The antibody covered a tyrosine-rich face of β-strands on Spore-associated protein A, together with an adjoining loop bearing an aspartate and two glycines. All structures and binding outcomes described here were computed rather than measured.

Target: MKLRRGLRALALGAAAMLALTGITSQPASAASAKAAALSCPIRITDPVALYGTSVYSLVEVNCNQRVSYIGGYLSLYRDGVFLNYAETYLYNTSYAYKLNMVTCVPGNYHVMGYGFANLDGGAPDFSLRVASTPTYISCT

Starting Fv: VH: QVQLVQSGAEVKKPGASVKVSCKAFGYTFTHYYIHWVRQAPGQGLEWVGWINPRRGKTNYAQKFQGRVTMTRDTSISTAYMELSRLRSDDTAVYYCARSRLGSSRDRIWGQGTMVTVSS VL: DIQMTQSPSSVSASVGDRVTIACRASESIFARLNWYQQRPGKAPQLLIYAASILKSGVPSRFSGSGSGTDFTLTINSLQPEDFATYYCQQNEDFRWTFGGGTKLEIK

Predicted structure:
Amino acid sequence: MKLRRGLRALALGAAAMLALTGITSQPASAASAKAAALSCPIRITDPVALYGTSVYSLVEVNCNQRVSYIGGYLSLYRDGVFLNYAETYLYNTSYAYKLNMVTCVPGNYHVMGYGFANLDGGAPDFSLRVASTPTYISCT
Amino acid sequence: QVQLVQSGAEVKKPGASVKVSCKAFGYTFTHYYIHWVRQAPGQGLEWVGWINPRRGKTNYAQKFQGRVTMTRDTSISTAYMELSRLRSDDTAVYYCARSRLGSSRDRIWGQGTMVTVSS
Amino acid sequence: DIQMTQSPSSVSASVGDRVTIACRASESIFARLNWYQQRPGKAPQLLIYAASILKSGVPSRFSGSGSGTDFTLTINSLQPEDFATYYCQQNEDFRWTFGGGTKLEIK
Repeated sequence: MKLRRGLRALALGAAAMLALTGITSQPASAASAKAAALSCPIRITDPVALYGTSVYSLVEVNCNQRVSYIGGYLSLYRDGVFLNYAETYLYNTSYAYKLNMVTCVPGNYHVMGYGFANLDGGAPDFSLRVASTPTYISCT
Repeated sequence: QVQLVQSGAEVKKPGASVKVSCKAFGYTFTHYYIHWVRQAPGQGLEWVGWINPRRGKTNYAQKFQGRVTMTRDTSISTAYMELSRLRSDDTAVYYCARSRLGSSRDRIWGQGTMVTVSS
Repeated sequence: DIQMTQSPSSVSASVGDRVTIACRASESIFARLNWYQQRPGKAPQLLIYAASILKSGVPSRFSGSGSGTDFTLTINSLQPEDFATYYCQQNEDFRWTFGGGTKLEIK
């Protein structure tokens, strides 16, 4: 299972749809200005069951341009007890994705997550931190 | 093997400067931050700052702002920390340590460099 | 900057004992806390990262717990090699800060 395509589609602008028809030239200027601004949507999900056999959470960072560093991490818990840790840290790219998955056991799951993007190698330009509310998963 | 090898011990007088080197082996130098951490004799660990070798960007602890300069030479995979206007309470072991920004686990430390500042 | 308060500053214990060391952050650092072990004359060595995950090769008698602001390192059944100084370190704001250290001494 993967979610890469959906978020990358968010980065694709239709702003360049204008052309050369007689009276319509302004959108190219707006599209140009829009394309210069860095955008890195970050998504961190609550834990969810997959087919009753697994529980997972994911982090996804989808930038509209290459950045120096991009990534995130996830710590998954059941009933307050640590289960598993997953991380990704990538260099000079526009997309990062990581799944944290465990065998499903009934209980109250939560995730502690982080996603970030760093255009030029300094402090992060975008970041998101999540501490999810525990949610019961029955594994049925 | 991944390692960081630091320059040898230094003895300096108050008011002087010291420049400590940290050479990286076994990995792509520009993919990781280099942190500098010092430890005065019998004392705890104190963060001095980091450098990103790719573009040379730095971030210094407030206490050292204006006295520390971190640089690097990517052609020889080496980071440097220079501390100026030394005083006796700068006597410490200075460590370099590798990390990725945001990573909790990516920690390789150099062996440390003793800097002694005495009259 | 995020302040880290570590306690106790020292503890005397015997081989076989169980020891717990506490670390508190001045604001939430989620699970972004590392524990280091430092032997005299040596660089710190990473013991636990992300609050609770043992680095590869670290004995299972070490454990870490906590999230948010309150964290603990526990050593079950102390061994002679465990007598060292322990430091917590936060990595949440990309500016490292360390606890003051806990020196673990043989009784």

Numbering runs sequentially along each chain. Antibody residues are marked HC (heavy chain) or LC (light chain); unmarked residues belong to the target. Each step modified the running best, initially the starting Fv.

The first step combined HC H31F, HC W50T, HC R54D and LC F30V. The original heavy-chain residues contacted Ser68, Tyr91 and Gly122, while LC Phe30 lay against Met112, Arg129 and Ala131. Predicted affinity fell, and the variant was dropped. It could not be placed reliably on the target, so lost aromatic packing was only a possible explanation.

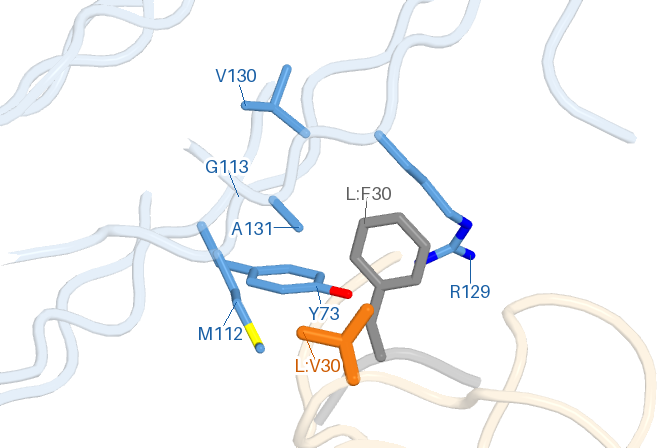
LC F30V is shown near Met112 and Arg129, with the old side chain gray, the new one orange and target residues blue. These views use one predicted model apiece and draw its polar contacts as dashes; only those that persist from model to model count as bonds in the text.

Next, LC A50M and LC I53M replaced two residues resting on Tyr85, the latter also on Phe82. Predicted binding was about the same, and neither was kept. The methionines preserved these contacts and HC-independent packing extended to Tyr73 through LC Met50, a gain perhaps offset by the cost of ordering flexible side chains.

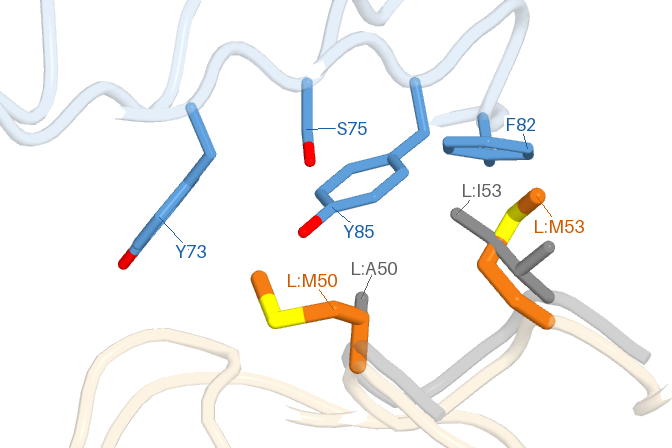
LC A50M and LC I53M beside Tyr73, Phe82 and Tyr85.

In step three, HC Y33V replaced a tyrosine that touched Tyr69 and hydrogen-bonded to the Gly121 and Gly122 backbone, and HC L101Q replaced a leucine against Pro124. Predicted affinity hardly moved, leaving the running best unchanged. HC Val33 only grazed Tyr69, but HC Gln101 bonded to the Gly122 backbone, possibly compensating.

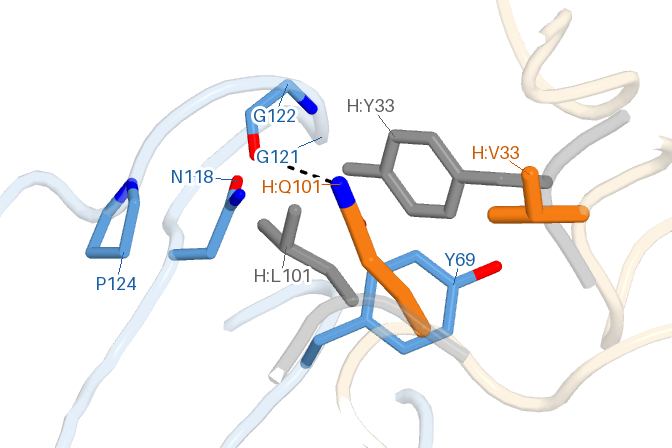
HC Y33V and HC L101Q with Tyr69, Gly122 and Pro124.

HC Y33F altered the same tyrosine, alongside HC R55A at an arginine lying against Asp120. The pair was predicted to improve binding greatly and was carried forward. HC Phe33 brushed Tyr69 and Gly121, HC Ala55 met Gly121, and HC Trp50 and HC Lys57 gained contacts with Ala123 and Gly122, respectively. Trimming a hydroxyl and a long side chain may have let the target loop settle closer, although neither substitution was tested alone.

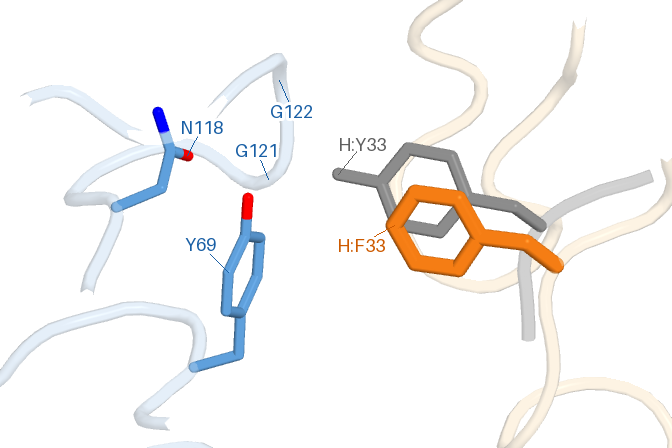
HC Y33F beside Tyr69, Gly121 and Gly122.

Step five paired HC Y32D, at a residue skimming Tyr91, with HC R105S, at one salt-bridged to Glu87. With predicted affinity essentially level, the running best stood. HC Asp32 remained peripheral, and HC Ser105 hydrogen-bonded to Glu87, suggesting that a neutral polar partner could serve there.

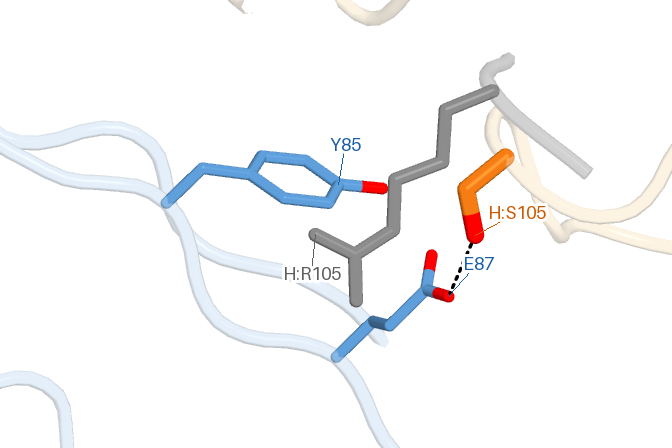
HC R105S with Tyr85 and Glu87.

HC R100Q, HC G102L, LC F30K and LC R32G followed. Both heavy-chain residues had contacted Tyr89, the glycine through its backbone; LC Phe30 had touched Arg129, and LC Arg32 had touched Tyr73. This variant was predicted to bind worse and was discarded. HC Leu102 reached Tyr114 but lacked the backbone bond, and LC Gly32 lost Tyr73. Those losses may have outweighed the new packing.

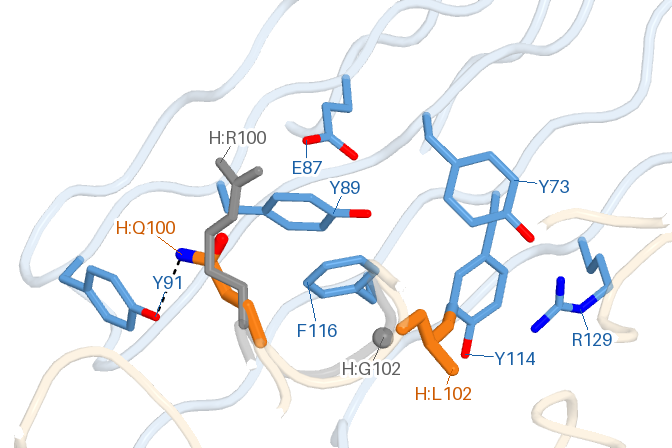
HC R100Q and HC G102L near Tyr89, Tyr114 and Phe116.

Step seven introduced HC G102P, HC R105K, LC A31V and LC R32Q. Beforehand, HC Gly102 bonded to Tyr89, HC Arg105 paired with Glu87, LC Ala31 had no lasting contact, and LC Arg32 lay on Tyr73, close to the similarly charged Arg129. Predicted affinity rose, making this the running best. HC Pro102 nestled among Tyr73, Glu87, Tyr89 and Phe116, while LC Val31 reached Tyr73, Ser75 and Met112. HC Lys105 kept the salt bridge, and LC Gln32 stayed on Tyr73. Added nonpolar packing and relief of charge repulsion were both plausible contributors.

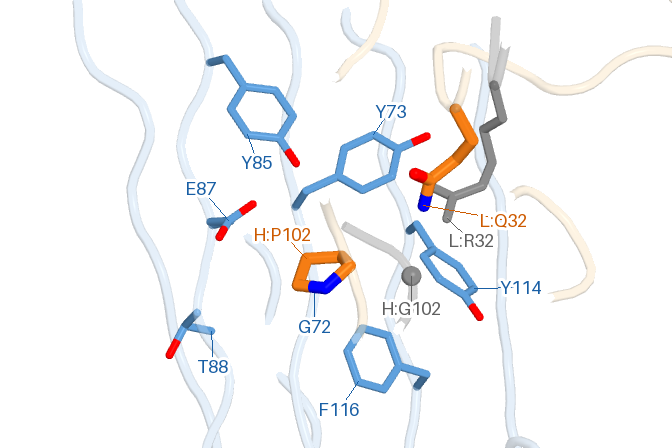
HC G102P and LC R32Q among Tyr73, Glu87 and Phe116.

HC L101K then replaced a leucine packed against Tyr89, Phe116 and Pro124, and LC Y49K a framework tyrosine grazing Tyr85. Together they were predicted to destabilize the complex severely and were rejected. Although LC Lys49 leaned on Tyr85, HC Lys101 scarcely reached Tyr89 and Phe116. A charged group probably suited that largely nonpolar patch poorly.

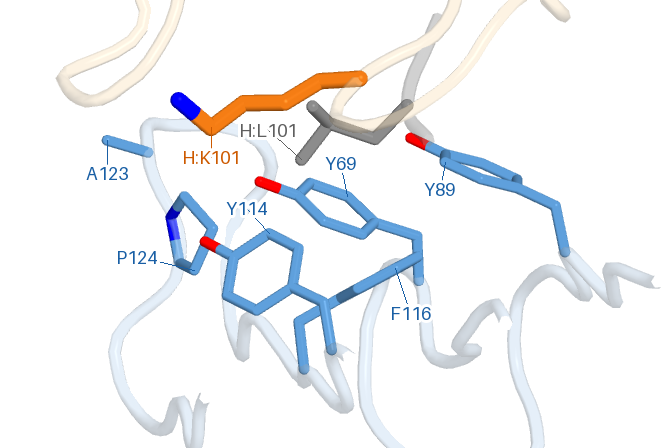
HC L101K with Tyr89, Phe116 and Pro124.

In step nine, HC R54E changed an arginine hydrogen-bonded to Ser68, and HC P102H changed the proline among the aromatic rings. Predicted binding showed little change, so neither was adopted. HC Glu54 had no steady partner, while HC His102 contacted Tyr89, Tyr114 and Phe116. Apparently the Ser68 bond was dispensable and another ring could stand in for proline.

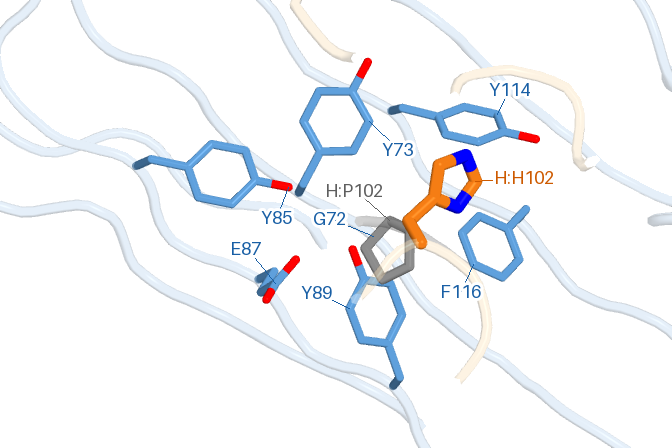
HC P102H against Tyr89, Tyr114 and Phe116.

HC R54H revisited that arginine, together with HC K57N at a lysine that lay along the target loop and salt-bridged to Asp120. The substitutions were predicted to impair binding and were set aside. HC His54 bonded to the Asp120 backbone, but HC Asn57 lost hold of the loop, pointing to the missing salt bridge as a likely cost.

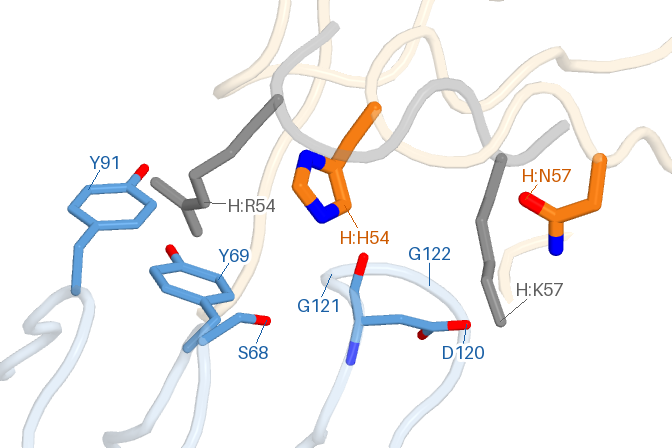
HC R54H and HC K57N near Ser68, Asp120 and Gly121.

Step eleven made HC H31Y, HC R54T, HC P102L and LC Q32V, at residues contacting Tyr91, Ser68, the central aromatic cluster and Tyr73, respectively. Predicted affinity fell, and the running best was retained. HC Tyr31 still held Tyr91, but HC Thr54 was disengaged, HC Leu102 touched Tyr114 and Phe116, and LC Val32 hardly met Tyr73. Looser packing around Tyr73 may have contributed.

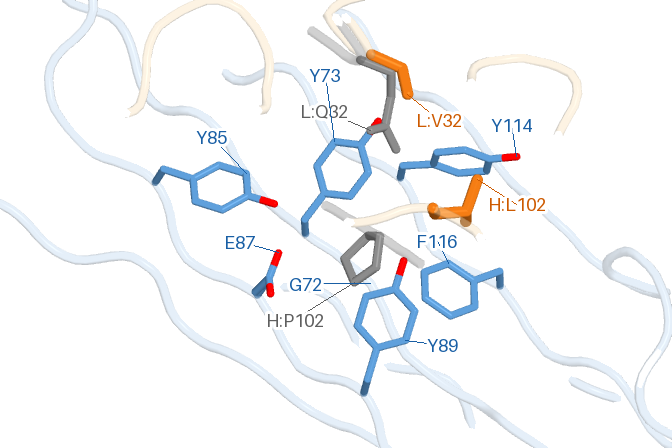
HC P102L and LC Q32V with Tyr73, Tyr114 and Phe116.

HC P102L was next combined with HC K57Q, changing both the proline in the aromatic cluster and the partner of Asp120. The variant was predicted to bind far worse and was abandoned. HC Leu102 contacted Tyr73, Tyr114 and Phe116, and HC Gln57 kept Gly121 and Gly122 but lost Asp120. The broken charge pair was again suspect, though the leucine could have shared the blame.

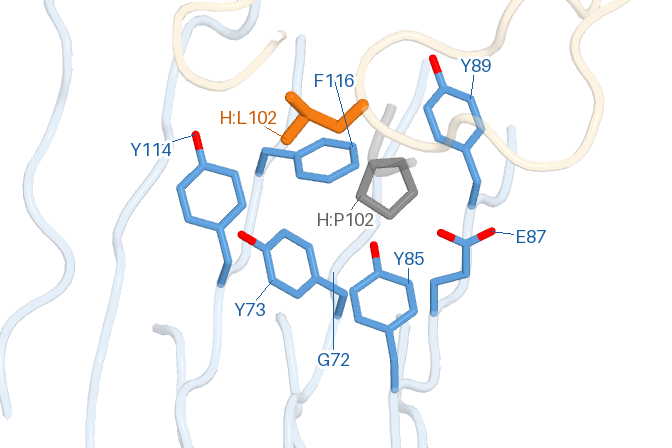
HC P102L among Tyr73, Tyr114 and Phe116.

Step thirteen joined HC R54P, at the arginine bonded to Ser68, with LC V31I, at the valine touching Tyr73, Ser75 and Met112. These were predicted to stabilize the complex and entered the running best. HC Pro54 made no persistent contact, and LC Ile31 kept Tyr73 and Met112. Elsewhere, HC Leu101 gained a backbone bond to Tyr89, HC Pro102 reached Tyr114, and LC Phe30 reached Tyr73. The substituted residues' own contacts did not explain the gain, which may have been indirect.

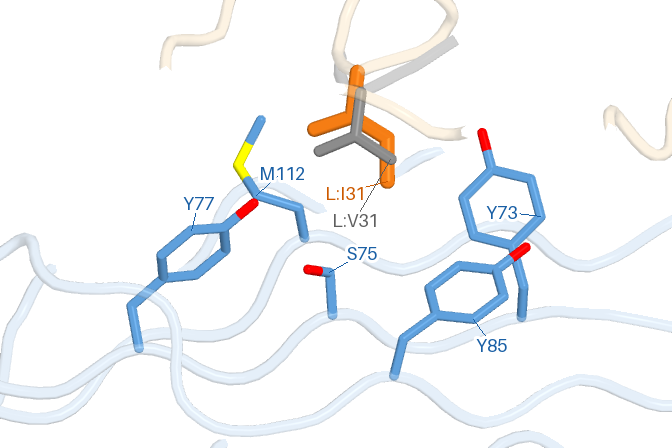
LC V31I beside Tyr73, Ser75 and Met112.

HC F33Y, HC K57E, HC L101V and LC F94N then replaced residues engaging Tyr69, Asp120, Tyr89 and Pro124, respectively. Predicted affinity fell sharply, and none was kept. All four new residues made only glancing or unsteady contact. Repulsion between HC Glu57 and Asp120 probably compounded the lost packing.

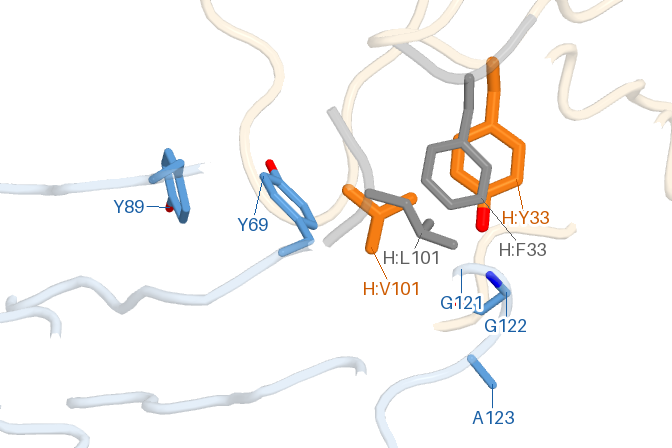
HC F33Y and HC L101V near Tyr69, Tyr89 and Gly122.

Step fifteen comprised HC R100K, HC P102K, LC I31F and LC S52K. HC Arg100 had engaged Glu87 and Tyr89; HC Pro102 had touched Tyr114, Phe116 and Pro124; LC Ile31 had met Tyr73 and Met112; and LC Ser52 had rested on Phe82. The set was predicted to impair binding and was dropped. Both light-chain residues broadened their contacts, but HC Lys100 lost the Glu87 salt bridge and HC Lys102 brought positive charge near Arg129, suggesting an electrostatic penalty.

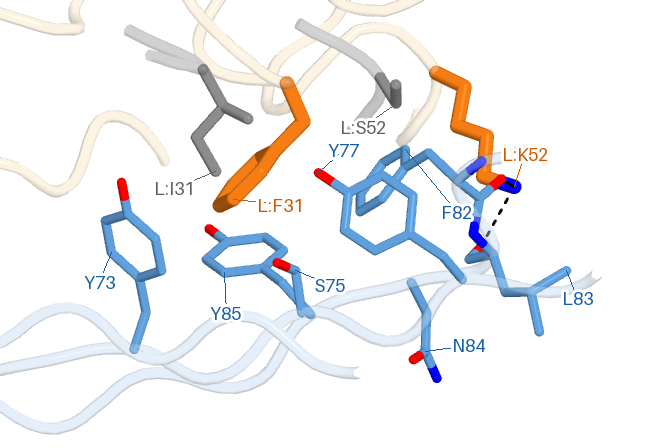
LC I31F and LC S52K with Tyr73, Phe82, Leu83 and Tyr85.

The best design overall came from step thirteen and was predicted to bind far better than the starting Fv. It carried HC Y33F, R54P, R55A, G102P and R105K, with LC A31I and R32Q.

Final Fv: VH: QVQLVQSGAEVKKPGASVKVSCKAFGYTFTHYFIHWVRQAPGQGLEWVGWINPPAGKTNYAQKFQGRVTMTRDTSISTAYMELSRLRSDDTAVYYCARSRLPSSKDRIWGQGTMVTVSS VL: DIQMTQSPSSVSASVGDRVTIACRASESIFIQLNWYQQRPGKAPQLLIYAASILKSGVPSRFSGSGSGTDFTLTINSLQPEDFATYYCQQNEDFRWTFGGGTKLEIK

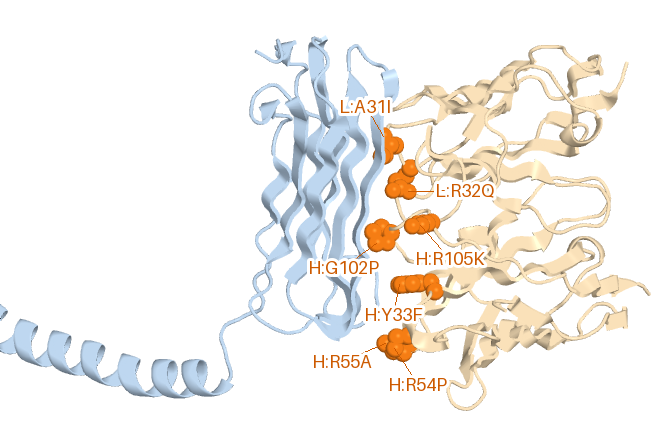
The final complex, with the target pale blue, the antibody pale orange and substituted side chains as orange spheres.

Although no substitution was tested singly, the predictions favored nonpolar packing across the strands: HC Leu101 and HC Pro102 around Tyr89, Tyr114 and Phe116, and LC Phe30 and a branched aliphatic LC residue 31 over Tyr73 and Met112, beside neutral LC Gln32. Near the target loop they favored HC Phe33 and a small HC residue 55, while HC position 54 needed no direct contact. Charges were favored opposite complementary partners, especially HC Lys57 at Asp120, with HC Arg100 at Glu87 and LC Glu92 at Arg129 also retained. The predictions argued against replacing HC Lys57, putting lysine at HC 101 or 102 or leucine at HC 102, and stripping away several aromatic contacts at once.